User: The target is an AraC-type DNA-binding protein from Dyadobacter, possibly shown as just one domain. The binder is an 82-residue minibinder.
Target sequence: MKQSIHKHEDLLQVFGHGGQAVTGGFSVELNSVVRKKDFASEHFRSDYIIICMITSGNMTMGINFKKYNVPVNGFILAPPNALKQFIQASEDATVSVISFTGDFLNGIGISNLKTELFEYFSTRFLPFWQLDQQAADMVLKLMGELKTRYLGADDHPYGKELLNIAFQTFLYEIAALSRIYSEPVSNYVSRKENLVMEFIQLVQKHFRTQRMVNAYAGHLSVTAKYLTETVKEITGKNAGEMIDDVVMLEAKYLLNDPALNISQIADMLNFNDQSLFGKFFKRHTGLSPRDYRNLL
Starting binder sequence: MKALFELFIEQLKNSDNPETDYELIKFDAWDAYDEAMDEAEQSGDDSEELKKEIDEIFIDFALELEDVFAEQIKKQAKKKKQ

Backbone model:
């Protein structure tokens, strides 16, 4: 059974140890050895953003079912709503990674407008950039400054403000690099692959209330049969299975919240009752929702 | 499998509680699909051809079931409004 990476702190189990425990929805690791012997993970969606740069070796990630093989100075921007998968890493792979939640950004006073711009660019353009050495060195330097400001934030009278400034500096420099390195997603995907990516994006927005393939096909101006055949061709799963997978990822995420009982989770996911949710969940995991929660 | 799926479609068309029956039928259909796939895997030389046929039958069934479900929900809404 592969370990879930839905929680922010579970991400550290993939990239090795970075010194301090994840707290407050932020983590920064520089030149960390990739720890996990069996790197492959389930697909996951999360409430955190991952920014990762390969500093030696190579790593393969899946983002919205497209695989990216990322060598040294490769830069990946993985937004929270994307379906993500860690696939493999070379024996000599090291990474520098920053991950953070929206709650962390709010806590240090960063405007939601800047976060929205970040997500806009990361959904219109390839999430992978091959940086030249000068750009890579600059990004690594900024990650180091973020680490310094984060670790020292409680010891400085203006520590939170300085962390905010370091984050804004980092985000603006990433935005500047995007003007140089961004490639439109459309340049790298077939027409069929683009349809599947658009389908996945619509499902991620609407899955709580819209479970019917026909509705998504209507939005995409294709027949339901063409849509599900295309999804099966590109992903190996039919369109209904893909919708169920997204519902399952959200169910697992909600089960991590001890304030929510099983009946509330069933209601939030628009199951008619807890019994149907339980059968759905058990079919996909082999465990009842209650038993799954007890193992967390 | 095809004959069982036709029975599932008729079951939903005649259902007094289509929201519940739709979900239960989906569970039973997946069980039948898994059983058919296991039998196809054990068939030797014809395994991949049989799996492909099972997938096509299941896709067609899933879409028809969804259409029938939408119709039954409309019928239920009309009855409640009157």
């Amino acid at each position: 059974m592969k370990q879930s990476i839905h929680k922010h702190e579970d991400l550290l189990q993939v990239f090795g140890h970075g010194g301090q425990a994840v707290t407050g929805g932020f983590s920064v690791e520089l030149n960390s050895v990739v720890r996990k012997k069996d790197f492959a993970s389930e697909h996951f969606r999360s409430d955190y953003i991952i920014i990762c740069m390969i500093t030696s070796g190579n790593m393969t990630m899946g983002i919205n079912f497209k695989k990216y093989n990322v060598p040294v100075n490769g830069f990946i921007l993985a937004p929270p709503n994307a379906l993500k998968q860690f696939i493999q890493a070379s024996e000599d792979a090291t990474v520098s990674v920053i991950s953070f939640t929206g709650d962390f950004l709010n806590g240090i006073g960063i405007s939601n407008l800047k976060t929205e711009l970040f997500e806009y660019f990361s959904t219109r353009f390839l999430p992978f950039w091959q940086l030249d050495q000068q750009a890579a060195d600059m990004v690594l330097k900024l990650m180091g400054e973020l680490k310094t400001r984060y670790l020292g934030a409680d010891d400085h009278p203006y520590g939170k403000e300085l962390l905010n400034i370091a984050f804004q500096t980092f985000l603006y420099e990433i935005a500047a690099l995007s003007r140089i390195y961004s490639e439109p997603v459309s340049n790298y995907v077939s027409r069929k692959e683009n349809l599947v990516m658009e389908f996945i994006q619509l499902v991620q927005k609407h899955f709580r209330t819209q479970r019917m393939v026909n509705a998504y096909a209507g939005h995409l101006s294709v027949t339901a049969k063409y849509l599900t055949e295309t999804v099966k061709e590109i992903t190996g799963k039919n369109a209904g299975e893909m919708i169920d997978d997204v519902v399952m990822l959200e169910a697992k995420y909600l089960l991590n919240d001890p304030a929510l009982n099983i009946s509330q989770i069933a209601d939030m996911l628009n199951f008619n009752d807890q019994s149907l949710f339980g059968k759905f969940f058990k079919r996909h995991t082999g465990l009842s929702p209650r038993d799954y929660r007890n193992l967390l | 499998m095809k004959a069982l799926f036709e029975l599932f479609i008729e079951q939903l068309k005649n259902s007094d509680n289509p929201e519940t029956d739709y979900e239960l039928i989906k569970f039973d259909a997946w069980d039948a699909y898994d059983e058919a796939m296991d039998e196809a895997e054990q068939s030797g030389d014809d395994s991949e051809e049989l799996k492909k046929e099972i997938d096509e039958i299941f896709i067609d069934f899933a879409l028809e079931l969804e259409d029938v479900f939408a119709e039954q929900i409309k019928k239920q809404a009309k009855k409640k409004k009157q």
What kind of target is this, and where does the binder sit?

Advisor: AraC-type proteins are bacterial regulators that grip DNA through helix-turn-helix motifs. The site mixes oily residues (M212, V213, A224, L276, F280) with basic ones (K225, K232, K279, R283). Two binder helices cover it. Helix 2 places L24 and F27 on the target's L276–F280 stretch, with W30, D31 and D34 at R283. Helix 3 places L63 on V213, A224 and K225, E66 on M212, V213 and N214, and D55 and D60 by K232 and K225. All of this comes from modelled structures, so every effect on binding is a computed expectation, not a measurement.

User: Take that starting design as the parent. How does the variant with D55F and E66Y fare against it?

Advisor: It is predicted to fare far worse, so the parent stays. In the parent, D55 forms a salt bridge with the target's K232, while E66 packs on M212 and V213 and hydrogen-bonds to N214 and to the backbone of V213 and N214. The variant's model settles on no dependable placement. A likely reason is that both mutations remove a negative charge from a polar contact.

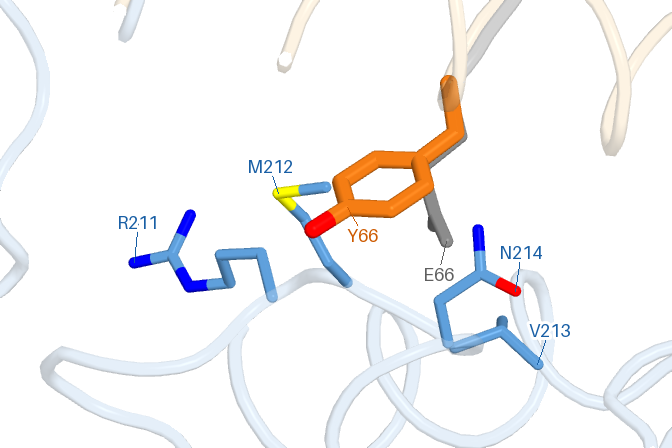
E66Y laid onto the starting design's pose, with the old side chain in gray, the new one in orange and target residues R211, M212, V213 and N214 in blue. Throughout, dashed lines are the polar contacts of just the one model drawn; the text follows the consensus of the predictions, so the two can differ.

User: Next, T20S, E23V, L24F and L63E together. Improvement or regression?

Advisor: A large predicted regression; the parent is unchanged. In helix 2, T20 only grazes the target's N272 and L276, E23 packs on L276, and L24 covers L276 and K279. In helix 3, L63 sits on V213, A224 and K225. None of these contacts can be traced reliably in the variant. L63E may contribute, since a charged group suits oily V213 and A224 poorly, but the four mutations can't be separated.

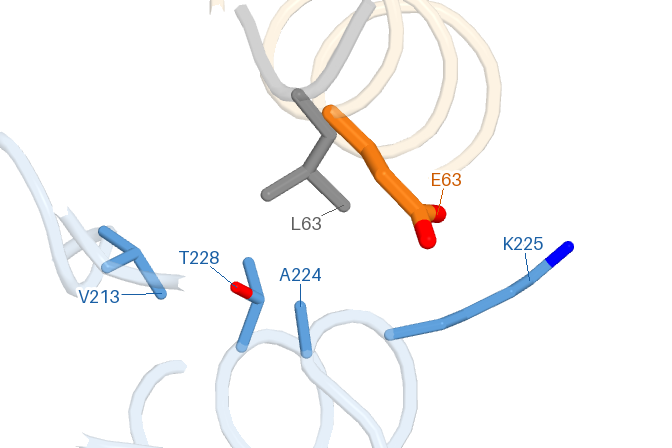
L63E beside target residues V213, A224, K225 and T228.

User: Is the set E19Q, T20M, D34E and E66G harmful or helpful?

Advisor: Harmful, by a wide predicted margin, and the parent holds. E19 and T20 make only slight contact around the target's N272, whereas D34 has a salt bridge with R283 and E66 has its hydrogen bonds at V213 and N214. The model again finds no trustworthy pose. Glycine has no side chain to replace E66's contacts, which plausibly hurts.

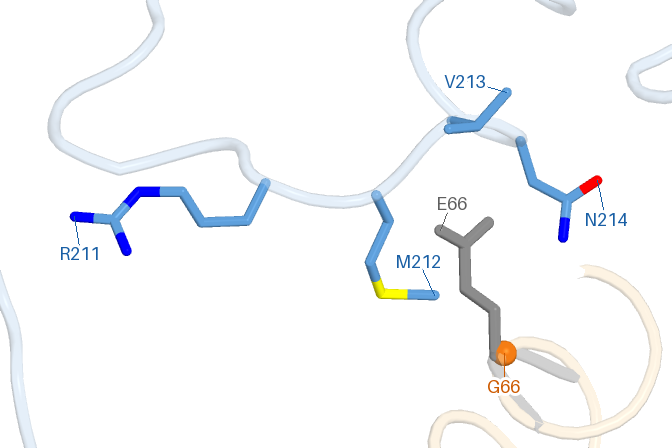
E66G laid onto the parent's pose, with target residues R211, M212, V213 and N214.

User: How does a variant with just E19V and E66Q compare with the parent?

Advisor: It is expected to fare far worse, and the parent stays. E19 has little contact to lose, while E66 is well connected to the target's M212, V213 and N214. Glutamine is close to glutamate in size but carries no charge, so the lost charge may matter. With no reliable pose, that remains a guess.

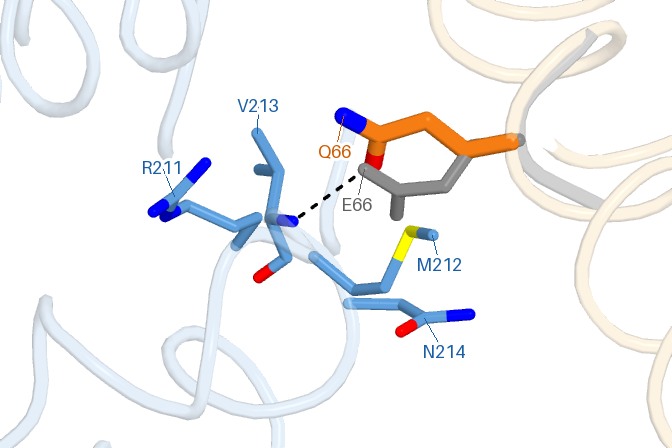
E66Q beside target residues R211, M212, V213 and N214.

User: And W30E, I59Q and L63N: an improvement or a regression?

Advisor: A regression, predicted to be large; nothing carries forward. W30 packs on the target's E241 and R283, I59 on N238, and L63 on V213, A224 and K225. The variant has no well-defined pose. All three mutations trade an oily side chain for a polar one, which probably weakens packing overall, though no single change can be blamed.

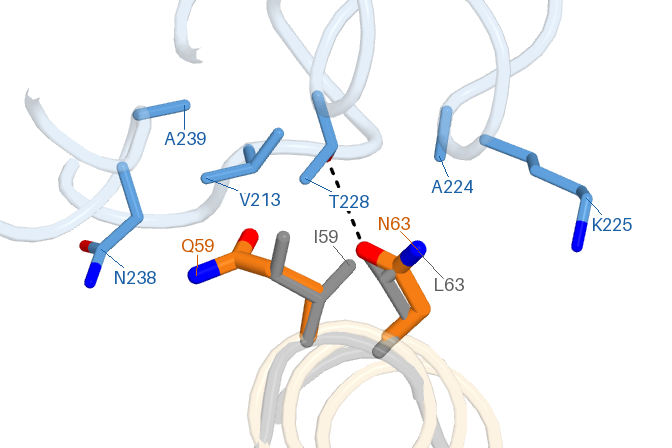
L63N and I59Q beside target residues V213, A224, K225, T228, N238 and A239.

User: Would E23K, D55S, E66D and D67E be harmful or helpful?

Advisor: Harmful, and strongly so by prediction; the parent remains. E23 packs on the target's L276, D55 pairs with K232, and E66 and D67 both hydrogen-bond to N214. No dependable pose survives. D55S gives up the charge facing K232, and E66D keeps its charge on a shorter side chain, so reach may matter as well as charge.

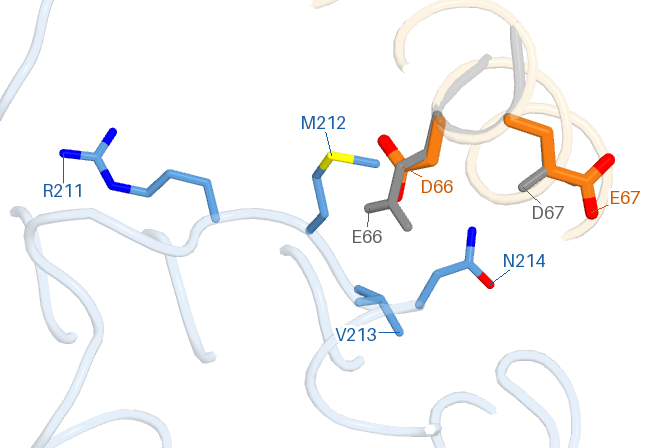
E66D and D67E laid onto the parent's pose, with target residues R211, M212, V213 and N214.

User: How does the variant with E19Q, K26R and A70I fare?

Advisor: It is predicted to fare better, so all three mutations carry forward into a new parent. K26 has no steady target contact, but R26 forms a salt bridge with the target's D244, a sensible pairing of opposite charges. Q19 still only brushes N272, and I70 touches nothing steadily. Elsewhere, T20 gains a hydrogen bond to N272 and I59 now packs on T228. The new salt bridge may help, but the gain belongs to the set.

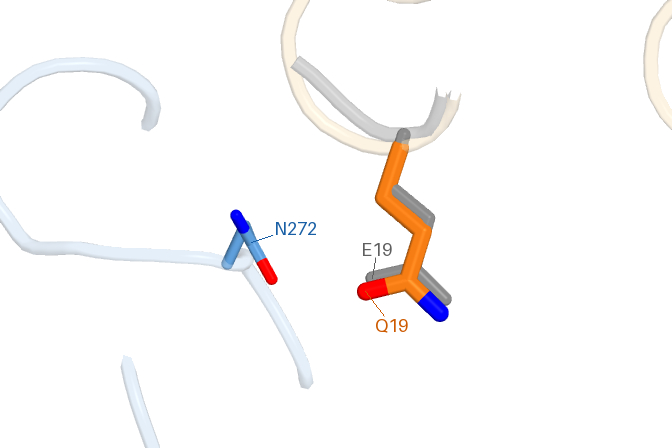
E19Q beside target residue N272.

User: On this new parent, is the variant with Q19K, F58Y and E66Y an improvement or a regression?

Advisor: A large predicted regression, so the parent keeps Q19, F58 and E66. Q19 and F58 make only light contact, with the target's N272 and N238 respectively, while E66 anchors at V213 and N214. The model loses its confident placement. Tyrosine at 66 is bulkier and uncharged, a plausible problem.

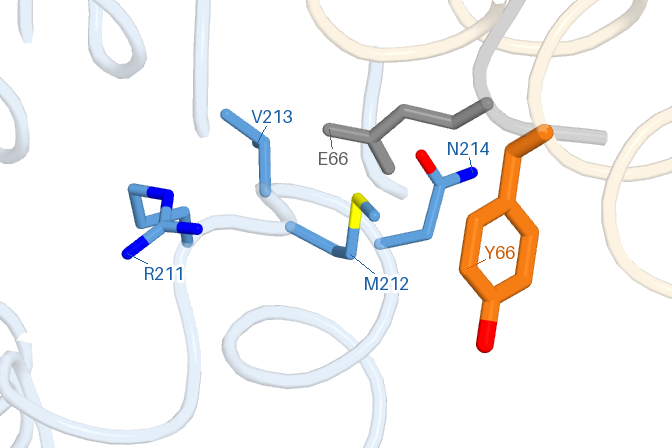
E66Y beside target residues R211, M212, V213 and N214.

User: Are D31G and E66K together harmful or helpful?

Advisor: Harmful, with a large predicted drop; the parent stands. D31 has a salt bridge with the target's R283, and glycine can't form one. E66K reverses the charge of a residue bonded to V213 and N214. Losing two negative charges on a site rich in basic residues is a reasonable explanation, although no reliable pose shows it directly.

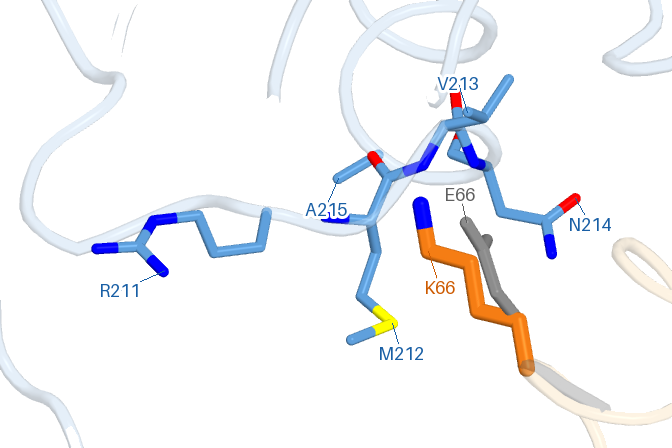
E66K laid onto the parent's pose, with target residues R211, M212, V213, N214 and A215.

User: How does the variant with L63N and D67E fare?

Advisor: Worse, by prediction, though not as severely as the drops so far; the parent stays. This time the contacts can be read. N63 keeps A224 but loses the target's V213 and K225, and E67 merely grazes N214 where D67 had a hydrogen bond. W30 and F58 gain packing on N238, and Y33 gains a hydrogen bond to K232, without offsetting the loss. Asparagine is probably too small and polar to replace leucine here.

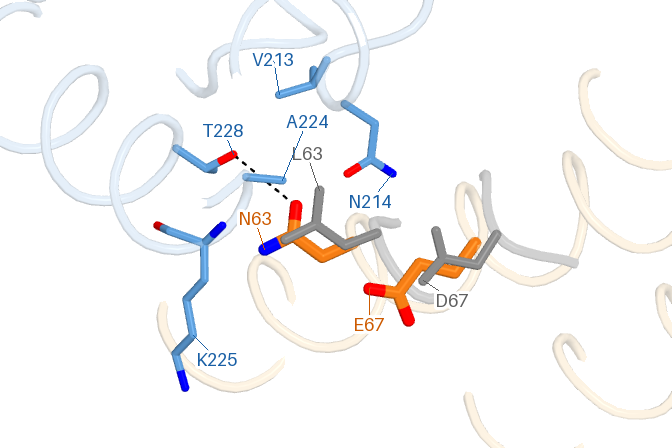
L63N and D67E beside target residues V213, N214, A224, K225 and T228.

User: Now Y22R, E23L, F27W and D55P. Improvement or regression?

Advisor: A regression, again predicted to be large, with the parent unchanged. Y22 packs on the target's M212, E23 on L276, and F27 on K279 and F280, while D55 pairs with K232. The variant has no dependable pose. Proline tends to disrupt helices, so D55P may disturb helix 3 as well as remove a charge.

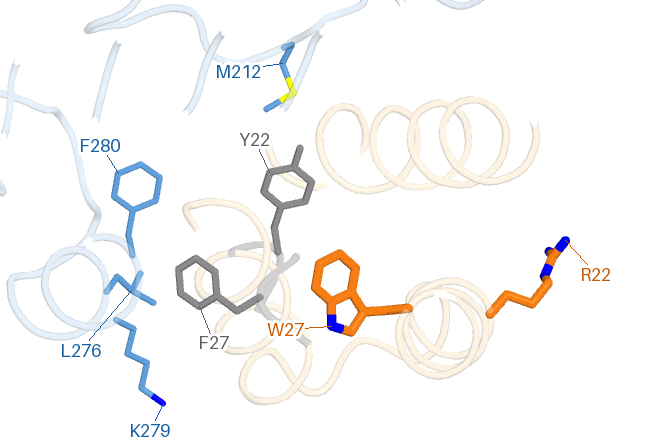
F27W and Y22R laid onto the parent's pose, with target residues M212, L276, K279 and F280.

User: Is the combination Y22F, I59L, D60Y and E66W harmful or helpful?

Advisor: Harmful, by a large predicted margin; the parent holds. Y22 packs on the target's M212, I59 on T228, D60 has a salt bridge with K225, and E66 bonds at V213 and N214. None of this is reliably retained. D60Y and E66W both replace an acid with a bulky, uncharged ring, a more likely burden than the milder Y22F and I59L.

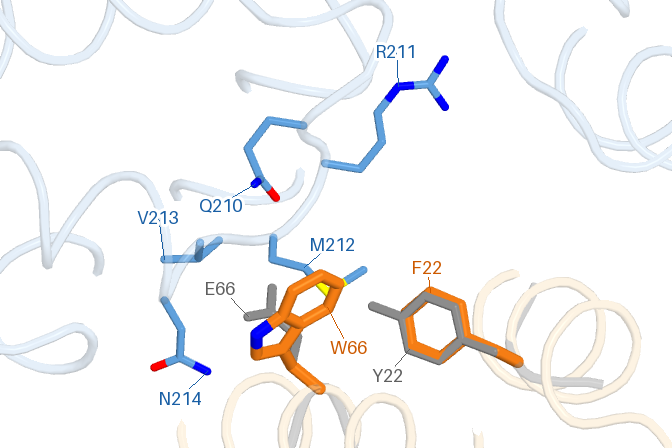
E66W and Y22F laid onto the parent's pose, with target residues Q210, R211, M212, V213 and N214.

User: How does the variant with L24Y, F27W and D31E compare?

Advisor: It is predicted to fare worse, so the parent stays. Y24 keeps the target's L276 but loses K279, W27 exchanges F280 for R283, and E31 no longer reaches R283 steadily. T20 also loses its hydrogen bond to N272, though Q19's backbone gains one there. E31 has the same charge as D31, so the longer side chain may simply not suit this spot.

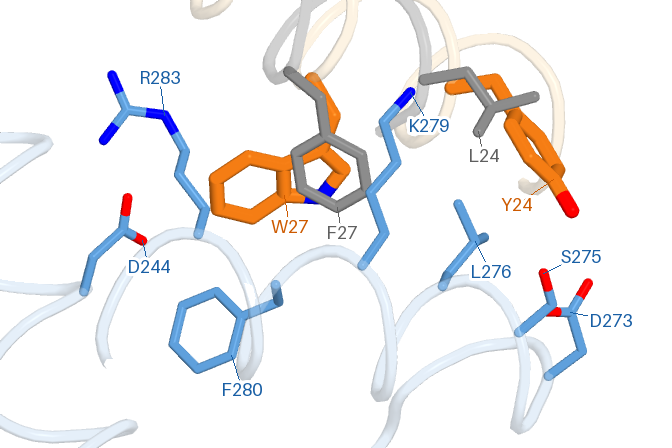
F27W and L24Y beside target residues D244, D273, S275, L276, K279, F280 and R283.

User: And D34E with E66Q: an improvement or a regression?

Advisor: A regression, and a large one by prediction; the parent is kept. E34 retains the salt bridge with the target's R283. Q66 still packs on M212 and V213 and bonds to V213's backbone, but loses both hydrogen bonds to N214. Q19 even gains packing on N272. The lost charge at 66 may contribute, yet these contacts alone don't account for so large a drop.

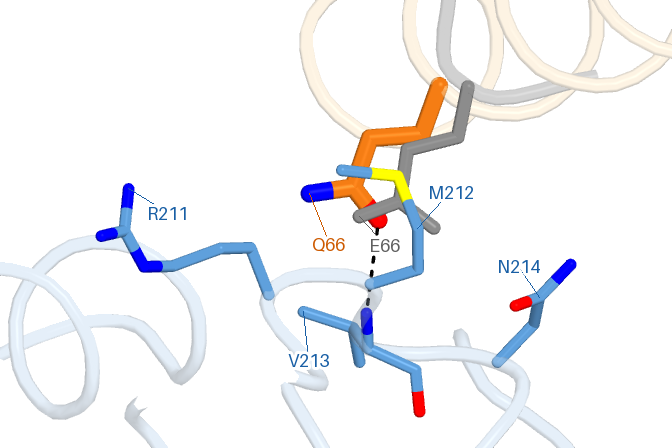
E66Q beside target residues R211, M212, V213 and N214.

User: Are Y22E, L63V and F69N together harmful or helpful?

Advisor: Harmful, with a large predicted penalty, so the parent stays. E22 loses the target's M212, N69 scarcely reaches it, and the smaller V63 gives up V213. D67 also loses its bond to N214. New contacts appear: E23 with R211, I59 with E229, and I70 with M212. They don't compensate, probably because too much oily surface is lost.

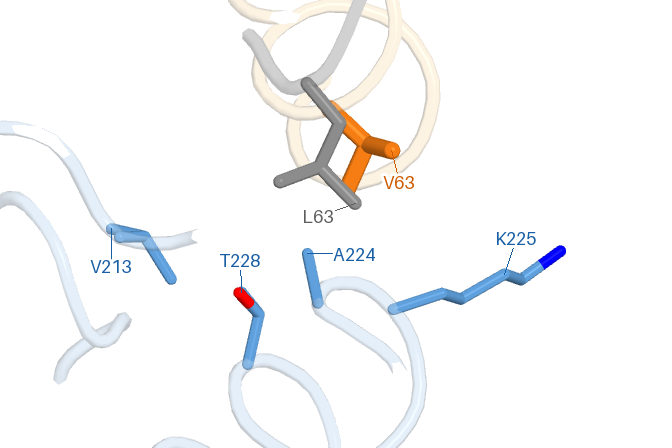
L63V beside target residues V213, A224, K225 and T228.

User: How does the variant with E23Y and W30E fare?

Advisor: Better, by prediction, and both mutations enter the new parent. Y23 packs on the target's F271, L276 and F280 and hydrogen-bonds to R211, where E23 only packed on L276. E30 replaces W30's packing with a salt bridge to R283, though it sits near the like-charged D244. F27 gains packing on R283 and a backbone hydrogen bond to it, while T20, L24 and D34 each lose a contact. An aromatic ring suits this oily patch, but the two mutations aren't tested apart.

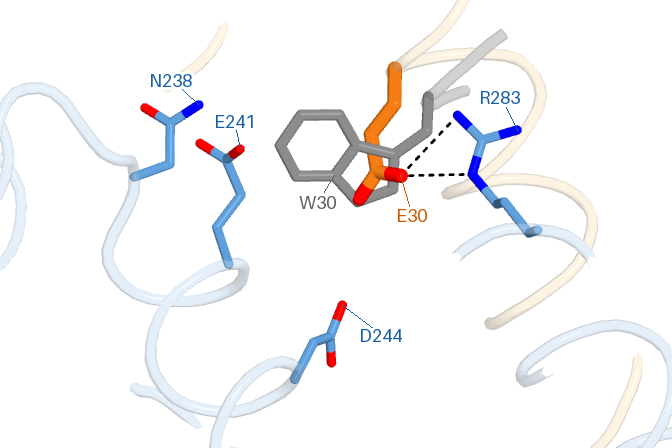
W30E beside target residues N238, E241, D244 and R283.

User: From this parent, is the variant with L12M, N14Q, A62Y and D67N an improvement or a regression?

Advisor: A predicted improvement, so all four mutations carry forward. M12 and Q14 lie in helix 1, away from the target. Y62 packs on the target's G240, where A62 had no steady contact. N67 loses D67's hydrogen bond to N214 and only skims it. Meanwhile, Q19 gains hydrogen bonds to N272 and to the backbone of N270 and N272. Tyrosine's larger surface may help, but the contacts don't show which mutation matters most.

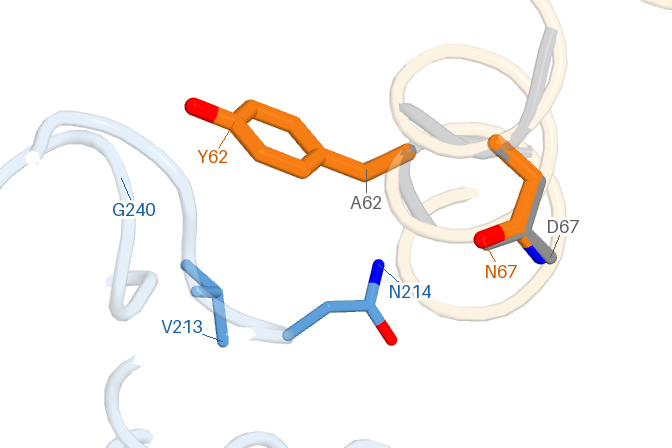
A62Y and D67N beside target residues V213, N214 and G240.

User: Which design is the overall best?

Advisor: That last variant. It is predicted to be far better than the starting design, with a confidently modelled interface, though whether it truly binds is unknown.
Final binder sequence: MKALFELFIEQMKQSDNPQTDYYLIRFDAEDAYDEAMDEAEQSGDDSEELKKEIDEIFIDFYLELENVFIEQIKKQAKKKKQ

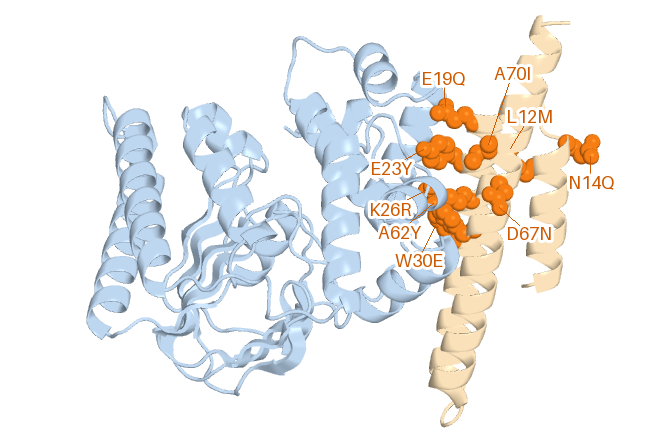
The whole final complex, with the target in pale blue, the binder in pale orange and the side chains that differ from the start as orange spheres.

User: So what does this target want from a binder?

Advisor: The predictions favor acids facing its basic residues: D31 and E30 at R283, D55 at K232 and D60 at K225. They also favor oily or aromatic side chains on its greasy patches: L63 on V213 and A224, Y22 and F69 on M212, and F27 and Y23 around F280. R26 answers the target's acidic D244, and Q19 suits the polar N270–N272 loop.

E66 looks the most demanding. Tyrosine, glycine, glutamine, aspartate, lysine and tryptophan all appear there in variants predicted to be far worse, so both its charge and its length seem worth keeping. Other mutations were always present, so the case is strong but not isolated. The same doubt applies to L63, where glutamate, asparagine and valine all accompany losses, and to F27, where tryptophan does so twice.

Some positions look more forgiving. D67's bond to N214 and D34's to R283 both disappear in variants that improve. W30E appears in one losing set and one winning set, so its effect depends on its context or its companions.

What to avoid, then, is stripping acids from the basic patches, putting small or polar groups where L63 packs, and assuming that a similar side chain will do: D31E keeps the charge yet loses the contact.